Engineer: The target is a protein tyrosine phosphatase, and the binder is a 68-residue minibinder.

Target: MKKILVVCMGNICRSPTGEAVLRKKAQLMDINVTVDSAGTIGFHQGNPPDSRSKSAGEKRGYSFKGITSRKVVDKDFEEFDLILAADKANLDDLMRQCPAHLQYKLALFLSFGESQYQEIPDPYYGEGNGFELVLDLIEESSDAILNSI

Starting binder: QLTDRERFMRFMRRRLPPSVTDEAIARAYLRANASGDPRTFSDLLEAIGEIIVREHPELRERIARALQ

This is the structural model for those sequences.
Amino acid sequence: MKKILVVCMGNICRSPTGEAVLRKKAQLMDINVTVDSAGTIGFHQGNPPDSRSKSAGEKRGYSFKGITSRKVVDKDFEEFDLILAADKANLDDLMRQCPAHLQYKLALFLSFGESQYQEIPDPYYGEGNGFELVLDLIEESSDAILNSI
Amino acid sequence: QLTDRERFMRFMRRRLPPSVTDEAIARAYLRANASGDPRTFSDLLEAIGEIIVREHPELRERIARALQ
């Protein structure tokens, strides 16, 4: 069974959405995978996902139940088979923390899809429907991710 | 390219009101570096964000948004 970790900065917007979408799609596709999410910081430790991100995802049928913010720990690089960063800044932080022999597990979340976007944008800086754009990008790449494992 | 200090200043300046001066932000940067040895840019941002919230409790929600 593959274990997938989705990572953004705060673990309240982008990475909980990635977790929820991957988990739901894997269930629908009958793919046996464990999905979790974490942040590069612990500022939001223990908090639920951002209410706007959660609301947008729930409207599309995704569940955020049981998701709370936590910081990436060194053990995560051993435990997870695939670690998916929301953006290049997140990936850079993970590269600095990850032992060299495990760095092959790290990739950009959107590197699996066909969109023009390389990074999941921070919805705080989104133009208009930032939360909807994040969901669109995550959904498309999640299909590709799950078909690749 | 940009130093860690320059990356931090740009990140925080964009997200904080003018009432928090550049000197206050730079001071928080120096204190965070003096009190620890952050391994990543995110570790540094977290430490500095916590210092700013401690000194400016009214900014807790703005710092929370900045550190999404």

Where is the site?

Analyst: Mostly on target loops, spanning M9 to I12, T40 to H44, K71, Y124 and Y125, with helical residues such as D74, D92, D93 and R96. All structures and binding outcomes here are computed predictions, not measurements.

Engineer: With the start as the running best, does the E46K variant lose affinity?

Analyst: Yes, predicted affinity is lost. In binder helix 3, E46 hydrogen-bonds to the backbone of target G42 and F43 and forms a salt bridge with target K71. Lysine leaves no reliable pose, plausibly because it cannot accept those hydrogen bonds and repels K71.

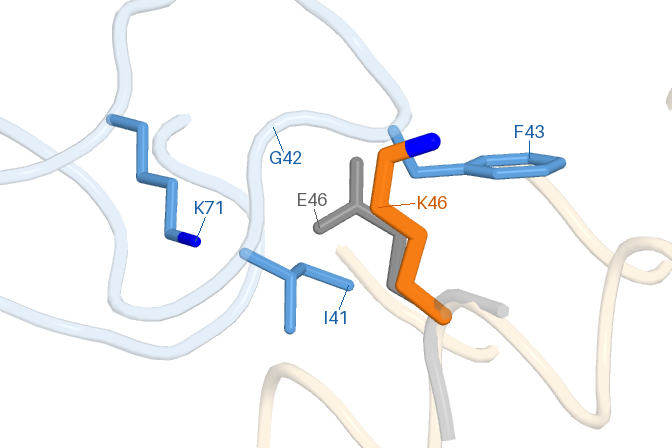
E46K is shown with the old side chain gray, the new one orange, and target I41, G42, F43 and K71 blue. These views use one predicted model apiece and draw its polar contacts as dashes; a bond that most other predictions lack is treated as absent in the text.

Engineer: Is L67E an upgrade over the running best?

Analyst: No, it's a predicted downgrade. L67, in helix 4, rests against target I41 and F43. With glutamate the binder's placement is uncertain, probably because burying a charge on that nonpolar patch is costly.

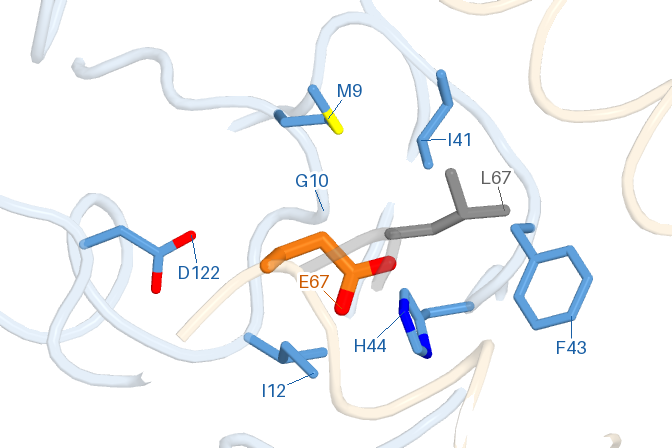
L67E is overlaid on the earlier pose, near target I41, F43 and H44.

Engineer: Where does R65M+A66W stand relative to the running best?

Analyst: Behind it, as modelled. In helix 4, R65 lies against target Y124 and A66 grazes target M9. The variant has no dependable pose. Lost packing or added bulk could be responsible, but the mutations can't be separated.

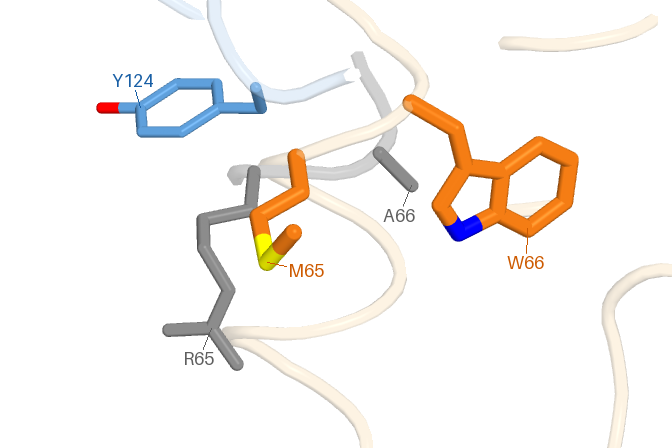
R65M+A66W is shown with target Y124.

Engineer: What happens to affinity when E61D is introduced?

Analyst: Predicted affinity holds steady. Neither acid keeps a target contact from this helix 4 position. Elsewhere, binder R15 meets target Y124 and binder Q68 hydrogen-bonds to target R52, while binder R65 brings a like charge near R52. The running best stays.

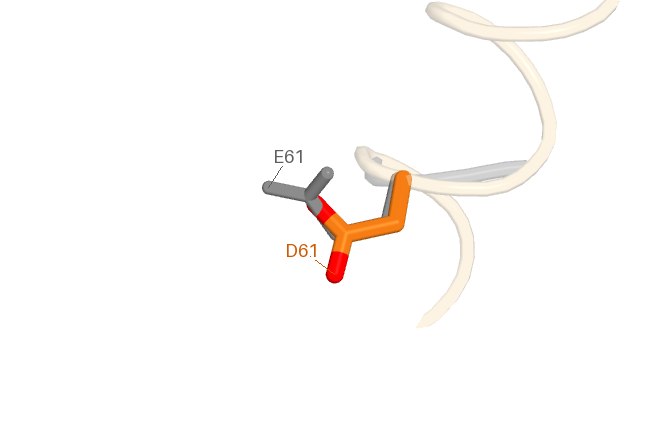
E61D is shown with no target residue close enough to draw.

Engineer: I only have budget for variants that improve binding. Does E46Y qualify?

Analyst: It doesn't; computed binding goes down, with no clear placement. Since neutral tyrosine also falls behind, charge reversal can't be the whole explanation at position 46. Losing the carboxylate's fit to the target loop is the likelier common cause.

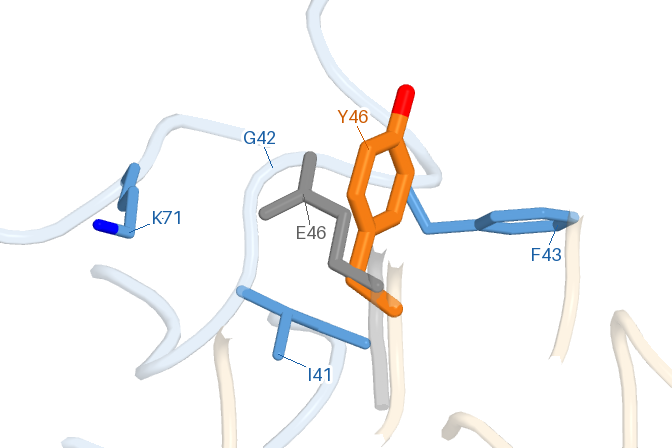
E46Y is shown beside target I41, G42, F43 and K71.

Engineer: Can A64M be regarded as beneficial for engaging the target?

Analyst: No, it is predicted to be detrimental. The backbone of A64, in helix 4, hydrogen-bonds to target H44. Methionine leaves the pose unresolved, suggesting too little room for a long side chain where the chains come so close.

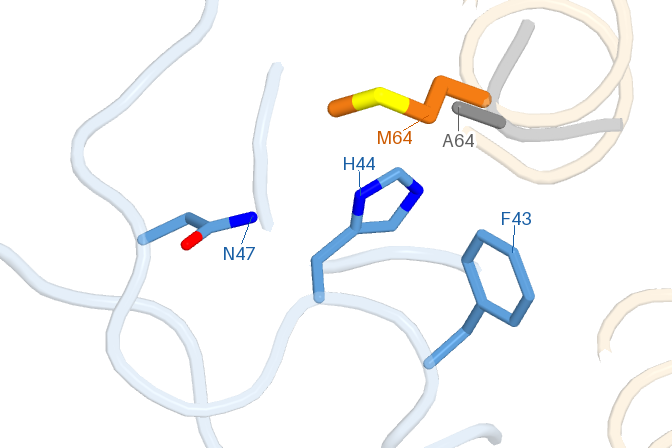
A64M is shown near target F43, H44 and N47.

Engineer: Does the E50Q variant lose affinity?

Analyst: No, modelled affinity is preserved. Glutamate and glutamine both lean on target F43 from helix 3, so the charge seems unimportant there. The start remains the running best.

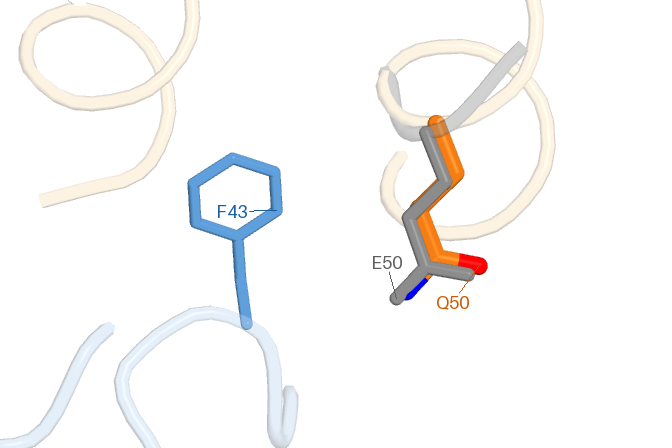
E50Q is shown beside target F43.

Engineer: Is M12F an upgrade for binding?

Analyst: Yes, a predicted upgrade, and it is carried forward. Neither side chain at this helix 1 position has a lasting target contact. Binder Q68 gains a hydrogen bond to target D122, while binder R39 and E46 lose their salt bridges to target D74 and K71. These contacts don't clearly explain the gain.

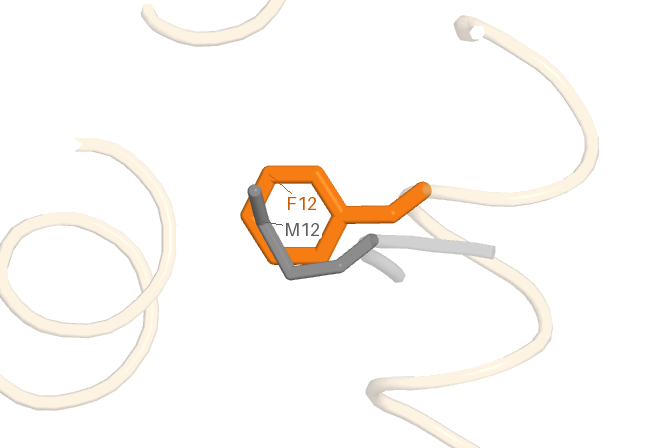
M12F is shown with no target residue in drawing range.

Engineer: Where does E46R+R62K stand against that running best?

Analyst: Far behind in the predictions, without a trustworthy pose. Binder E46 otherwise still hydrogen-bonds to the backbone of target F43, whereas R62, in helix 4, only brushes target Y125. The earlier single mutations cast suspicion on E46R, though this pair doesn't isolate it.

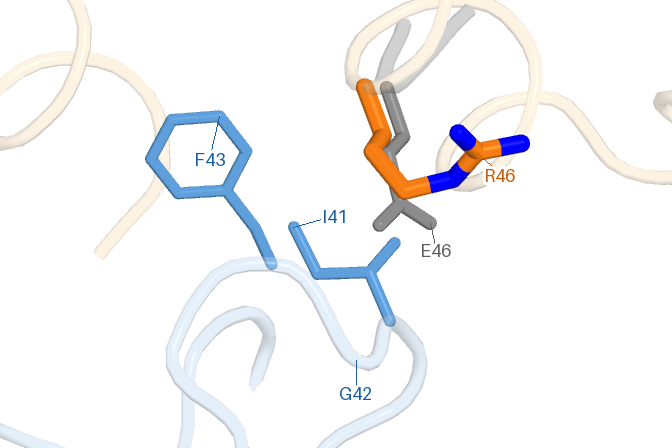
E46R is shown with target I41, G42 and F43.

Engineer: What happens to affinity with S42V+E46Y?

Analyst: Predicted affinity falls sharply, and the binder has no settled placement. S42, in helix 3, hydrogen-bonds to target T40 and D93. Valine lacks the necessary hydroxyl, which may compound the harm seen with E46Y alone.

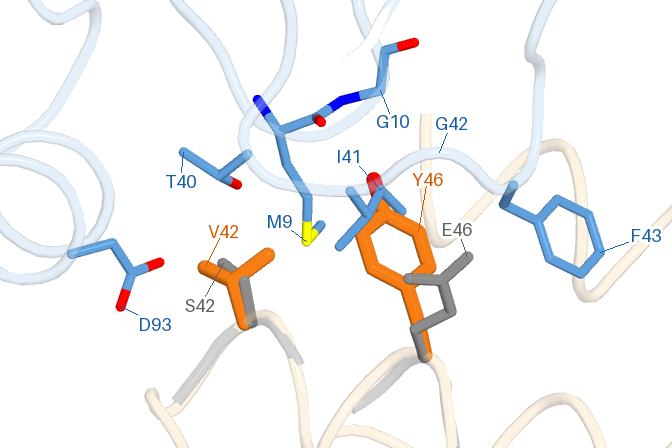
S42V+E46Y is overlaid on the earlier pose, near target T40, I41, G42, F43 and D93.

Engineer: Does I48A+E61D qualify for my budget?

Analyst: It qualifies; computed binding goes up, and both mutations are kept. Neither position 48, in helix 3, nor position 61 holds a target contact before or after, and binder Q68 stops packing against target D122, so the contacts offer no explanation. E61D alone is neutral in the starting design, which hints at I48A or the combination.

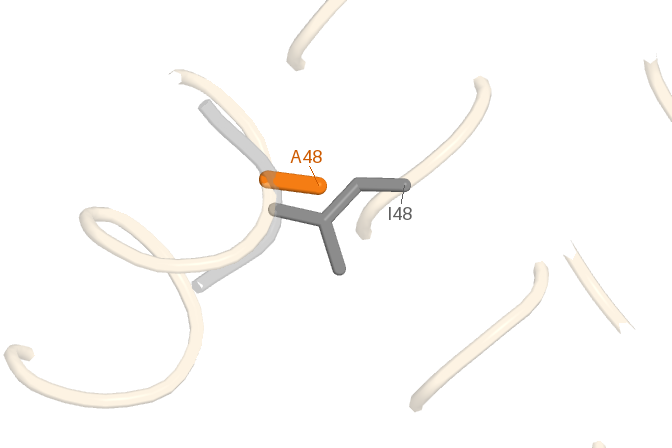
I48A is shown with no target residue near enough to include.

Engineer: Can A66Q be regarded as beneficial?

Analyst: No, it is detrimental in the model. Binder A66 only skims target M9 and Y125, while glutamine hydrogen-bonds to Y125. Salt bridges appear elsewhere too, but binder F11 and R15 lose their packing against target M9 and Y125, and binder Q68 loses its hydrogen bond to target D122. Those losses may outweigh the gains.

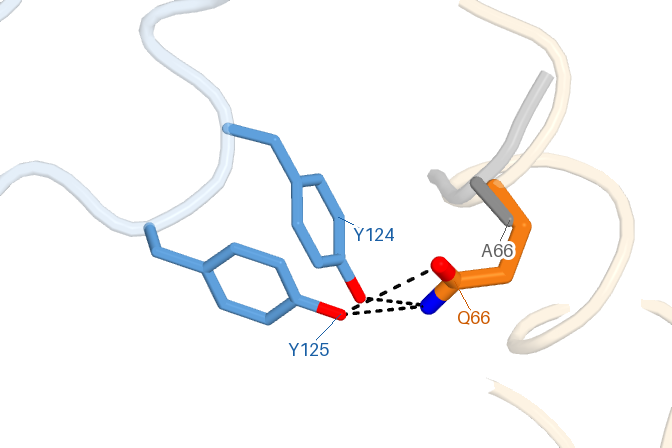
A66Q is shown beside target Y124 and Y125.

Engineer: Does the Q68A variant lose affinity?

Analyst: No, it gains predicted affinity and becomes the running best. The binder's terminal residue gives up contacts with target C13 and D122 but keeps its backbone hydrogen bond to target G10 and its packing against I12. A small side chain may fit more easily, with less polar surface to strip of water.

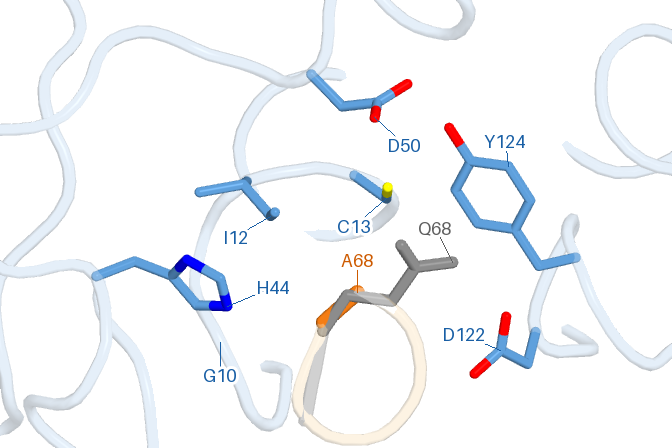
Q68A is shown among target residues including G10, I12, C13 and D122.

Engineer: Is M9R in the binder an upgrade?

Analyst: No, it's a sideways move in predicted binding, and it isn't kept. Neither methionine nor arginine consistently reaches the target from this spot in helix 1.

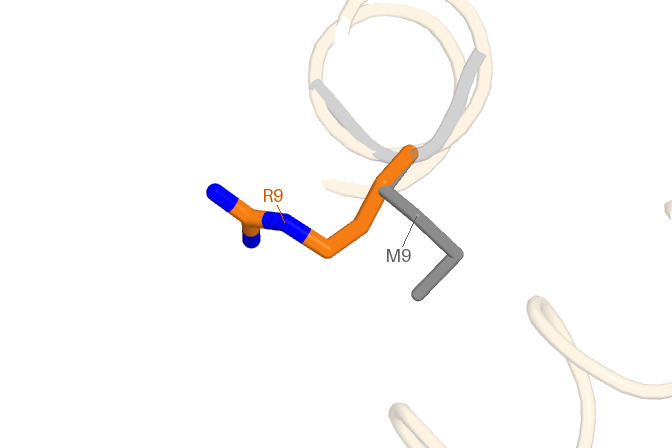
Binder M9R is shown with no target residue close enough to draw.

Engineer: Where does R14Q+I63A stand relative to the running best?

Analyst: Far behind, by prediction. R14, in helix 1, hydrogen-bonds to the backbone of target Y125, and glutamine doesn't. I63, in helix 4, packs against target F43, which alanine hardly reaches. Either loss could matter, and a restored salt bridge from binder E46 to target K71 doesn't compensate.

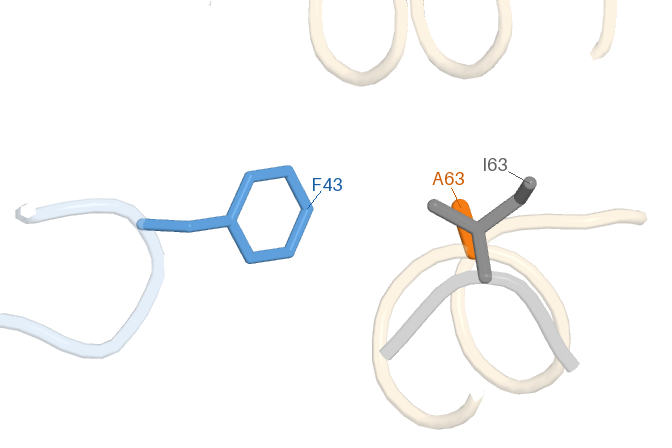
I63A is shown with target F43.

Engineer: What happens to affinity with D43Y+E46I?

Analyst: It is expected to fall steeply, and no convincing pose emerges. Both helix 3 acids go: D43 pairs with target K71, and E46 hydrogen-bonds to the backbone of target F43. The uncharged replacements probably can't fill those roles, though each mutation's share is unknown.

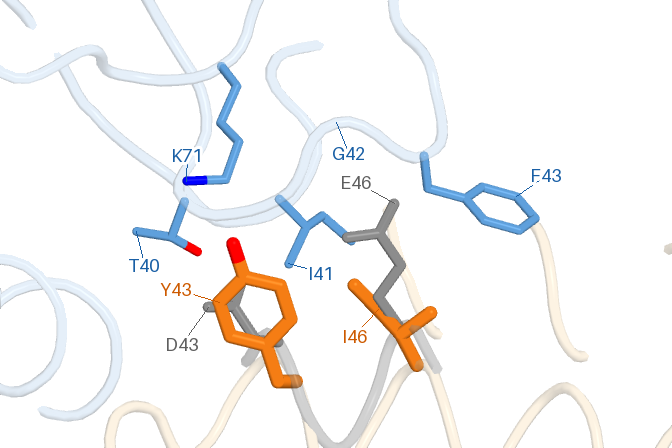
D43Y+E46I is shown near target T40, I41, G42, F43 and K71.

Engineer: On the same budget, does R14S+L67A qualify?

Analyst: It doesn't; modelled binding goes far down. Binder S14 lacks arginine's bond to target Y125. Binder A67 still touches target I41 and F43 but loses the backbone hydrogen bond to H44, and binder E46 loses its bond to target F43. Together these losses appear to outweigh new salt bridges from binder D4, R7 and R39 to target R96, D92 and D74, respectively.

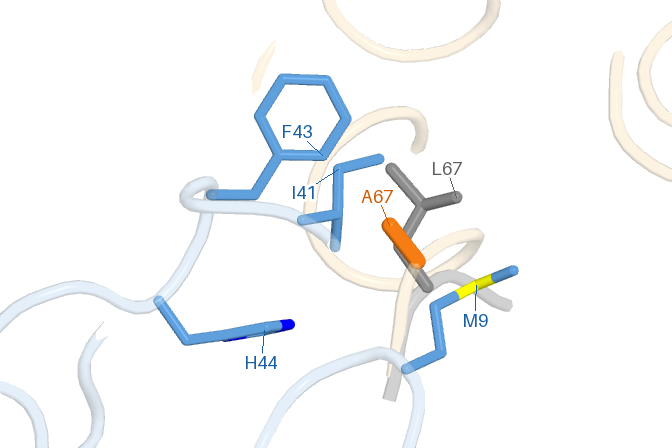
L67A is shown with target M9, I41, F43 and H44.

Engineer: Can R15N+L67F be regarded as beneficial?

Analyst: Yes, it is predicted to be beneficial, and both mutations are kept. In helix 1, N15 replaces packing against target Y125 with a hydrogen bond. Binder F67 retains leucine's contacts with target I41, F43 and H44, and its ring may cover that patch better, but neither mutation can take sole credit. The salt bridges gained with R14S+L67A appear here too, so they alone are unlikely to explain the improvement.

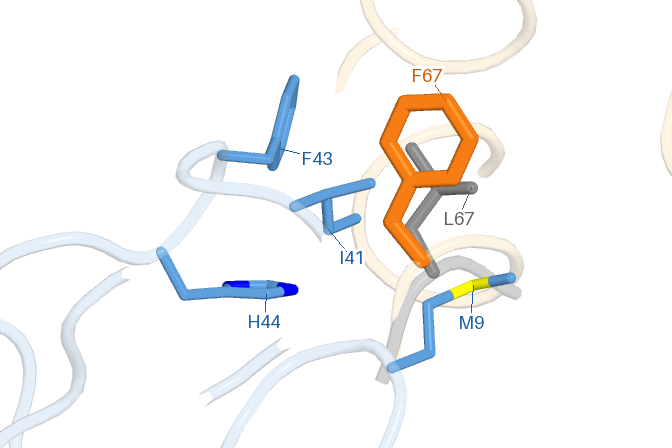
L67F is shown with target M9, I41, F43 and H44.

Engineer: Which design is best overall?

Analyst: The one carrying M12F+R15N+I48A+E61D+L67F+Q68A. Its predicted binding ranks far above the start, with a confidently modelled interface.

Its sequence: QLTDRERFMRFFRRNLPPSVTDEAIARAYLRANASGDPRTFSDLLEAAGEIIVREHPELRDRIARAFA

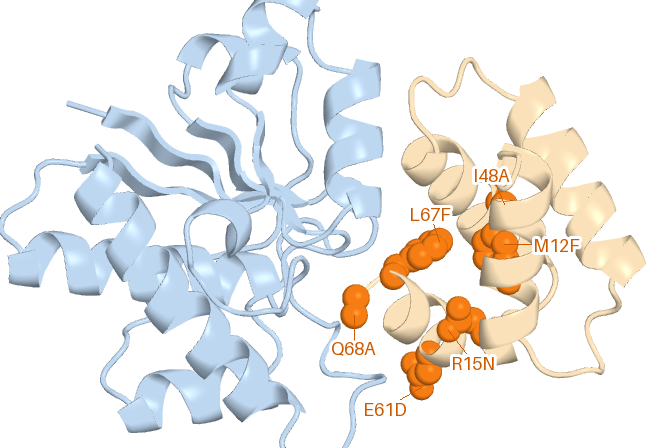
The final complex is shown with the target pale blue, the binder pale orange, and side chains that differ from the start as orange spheres.

Engineer: What does this target want from a binder?

Analyst: The predictions favor polar anchors on binder helix 3: glutamate at 46 for the backbone of target G42 and F43 and, less certainly, serine at 42 for target T40 and D93 and an acid at 43 for target K71. On helix 4 they favor substantial hydrophobic side chains at 63 and 67 around target F43, with alanine at 64 and at terminal position 68, where the binder's backbone makes hydrogen bonds. In helix 1, binder F11 covers target M9 while R14 and N15 engage target Y125, although none of these is varied alone. Positions without target contacts can matter too, as binder F12 shows.

They disfavor replacing binder E46, putting an acid at 67, enlarging 64 or 66, and trimming 63 or 67 together with the loss of R14. An extra hydrogen bond or salt bridge doesn't reliably improve predicted binding when existing contacts are lost along with it.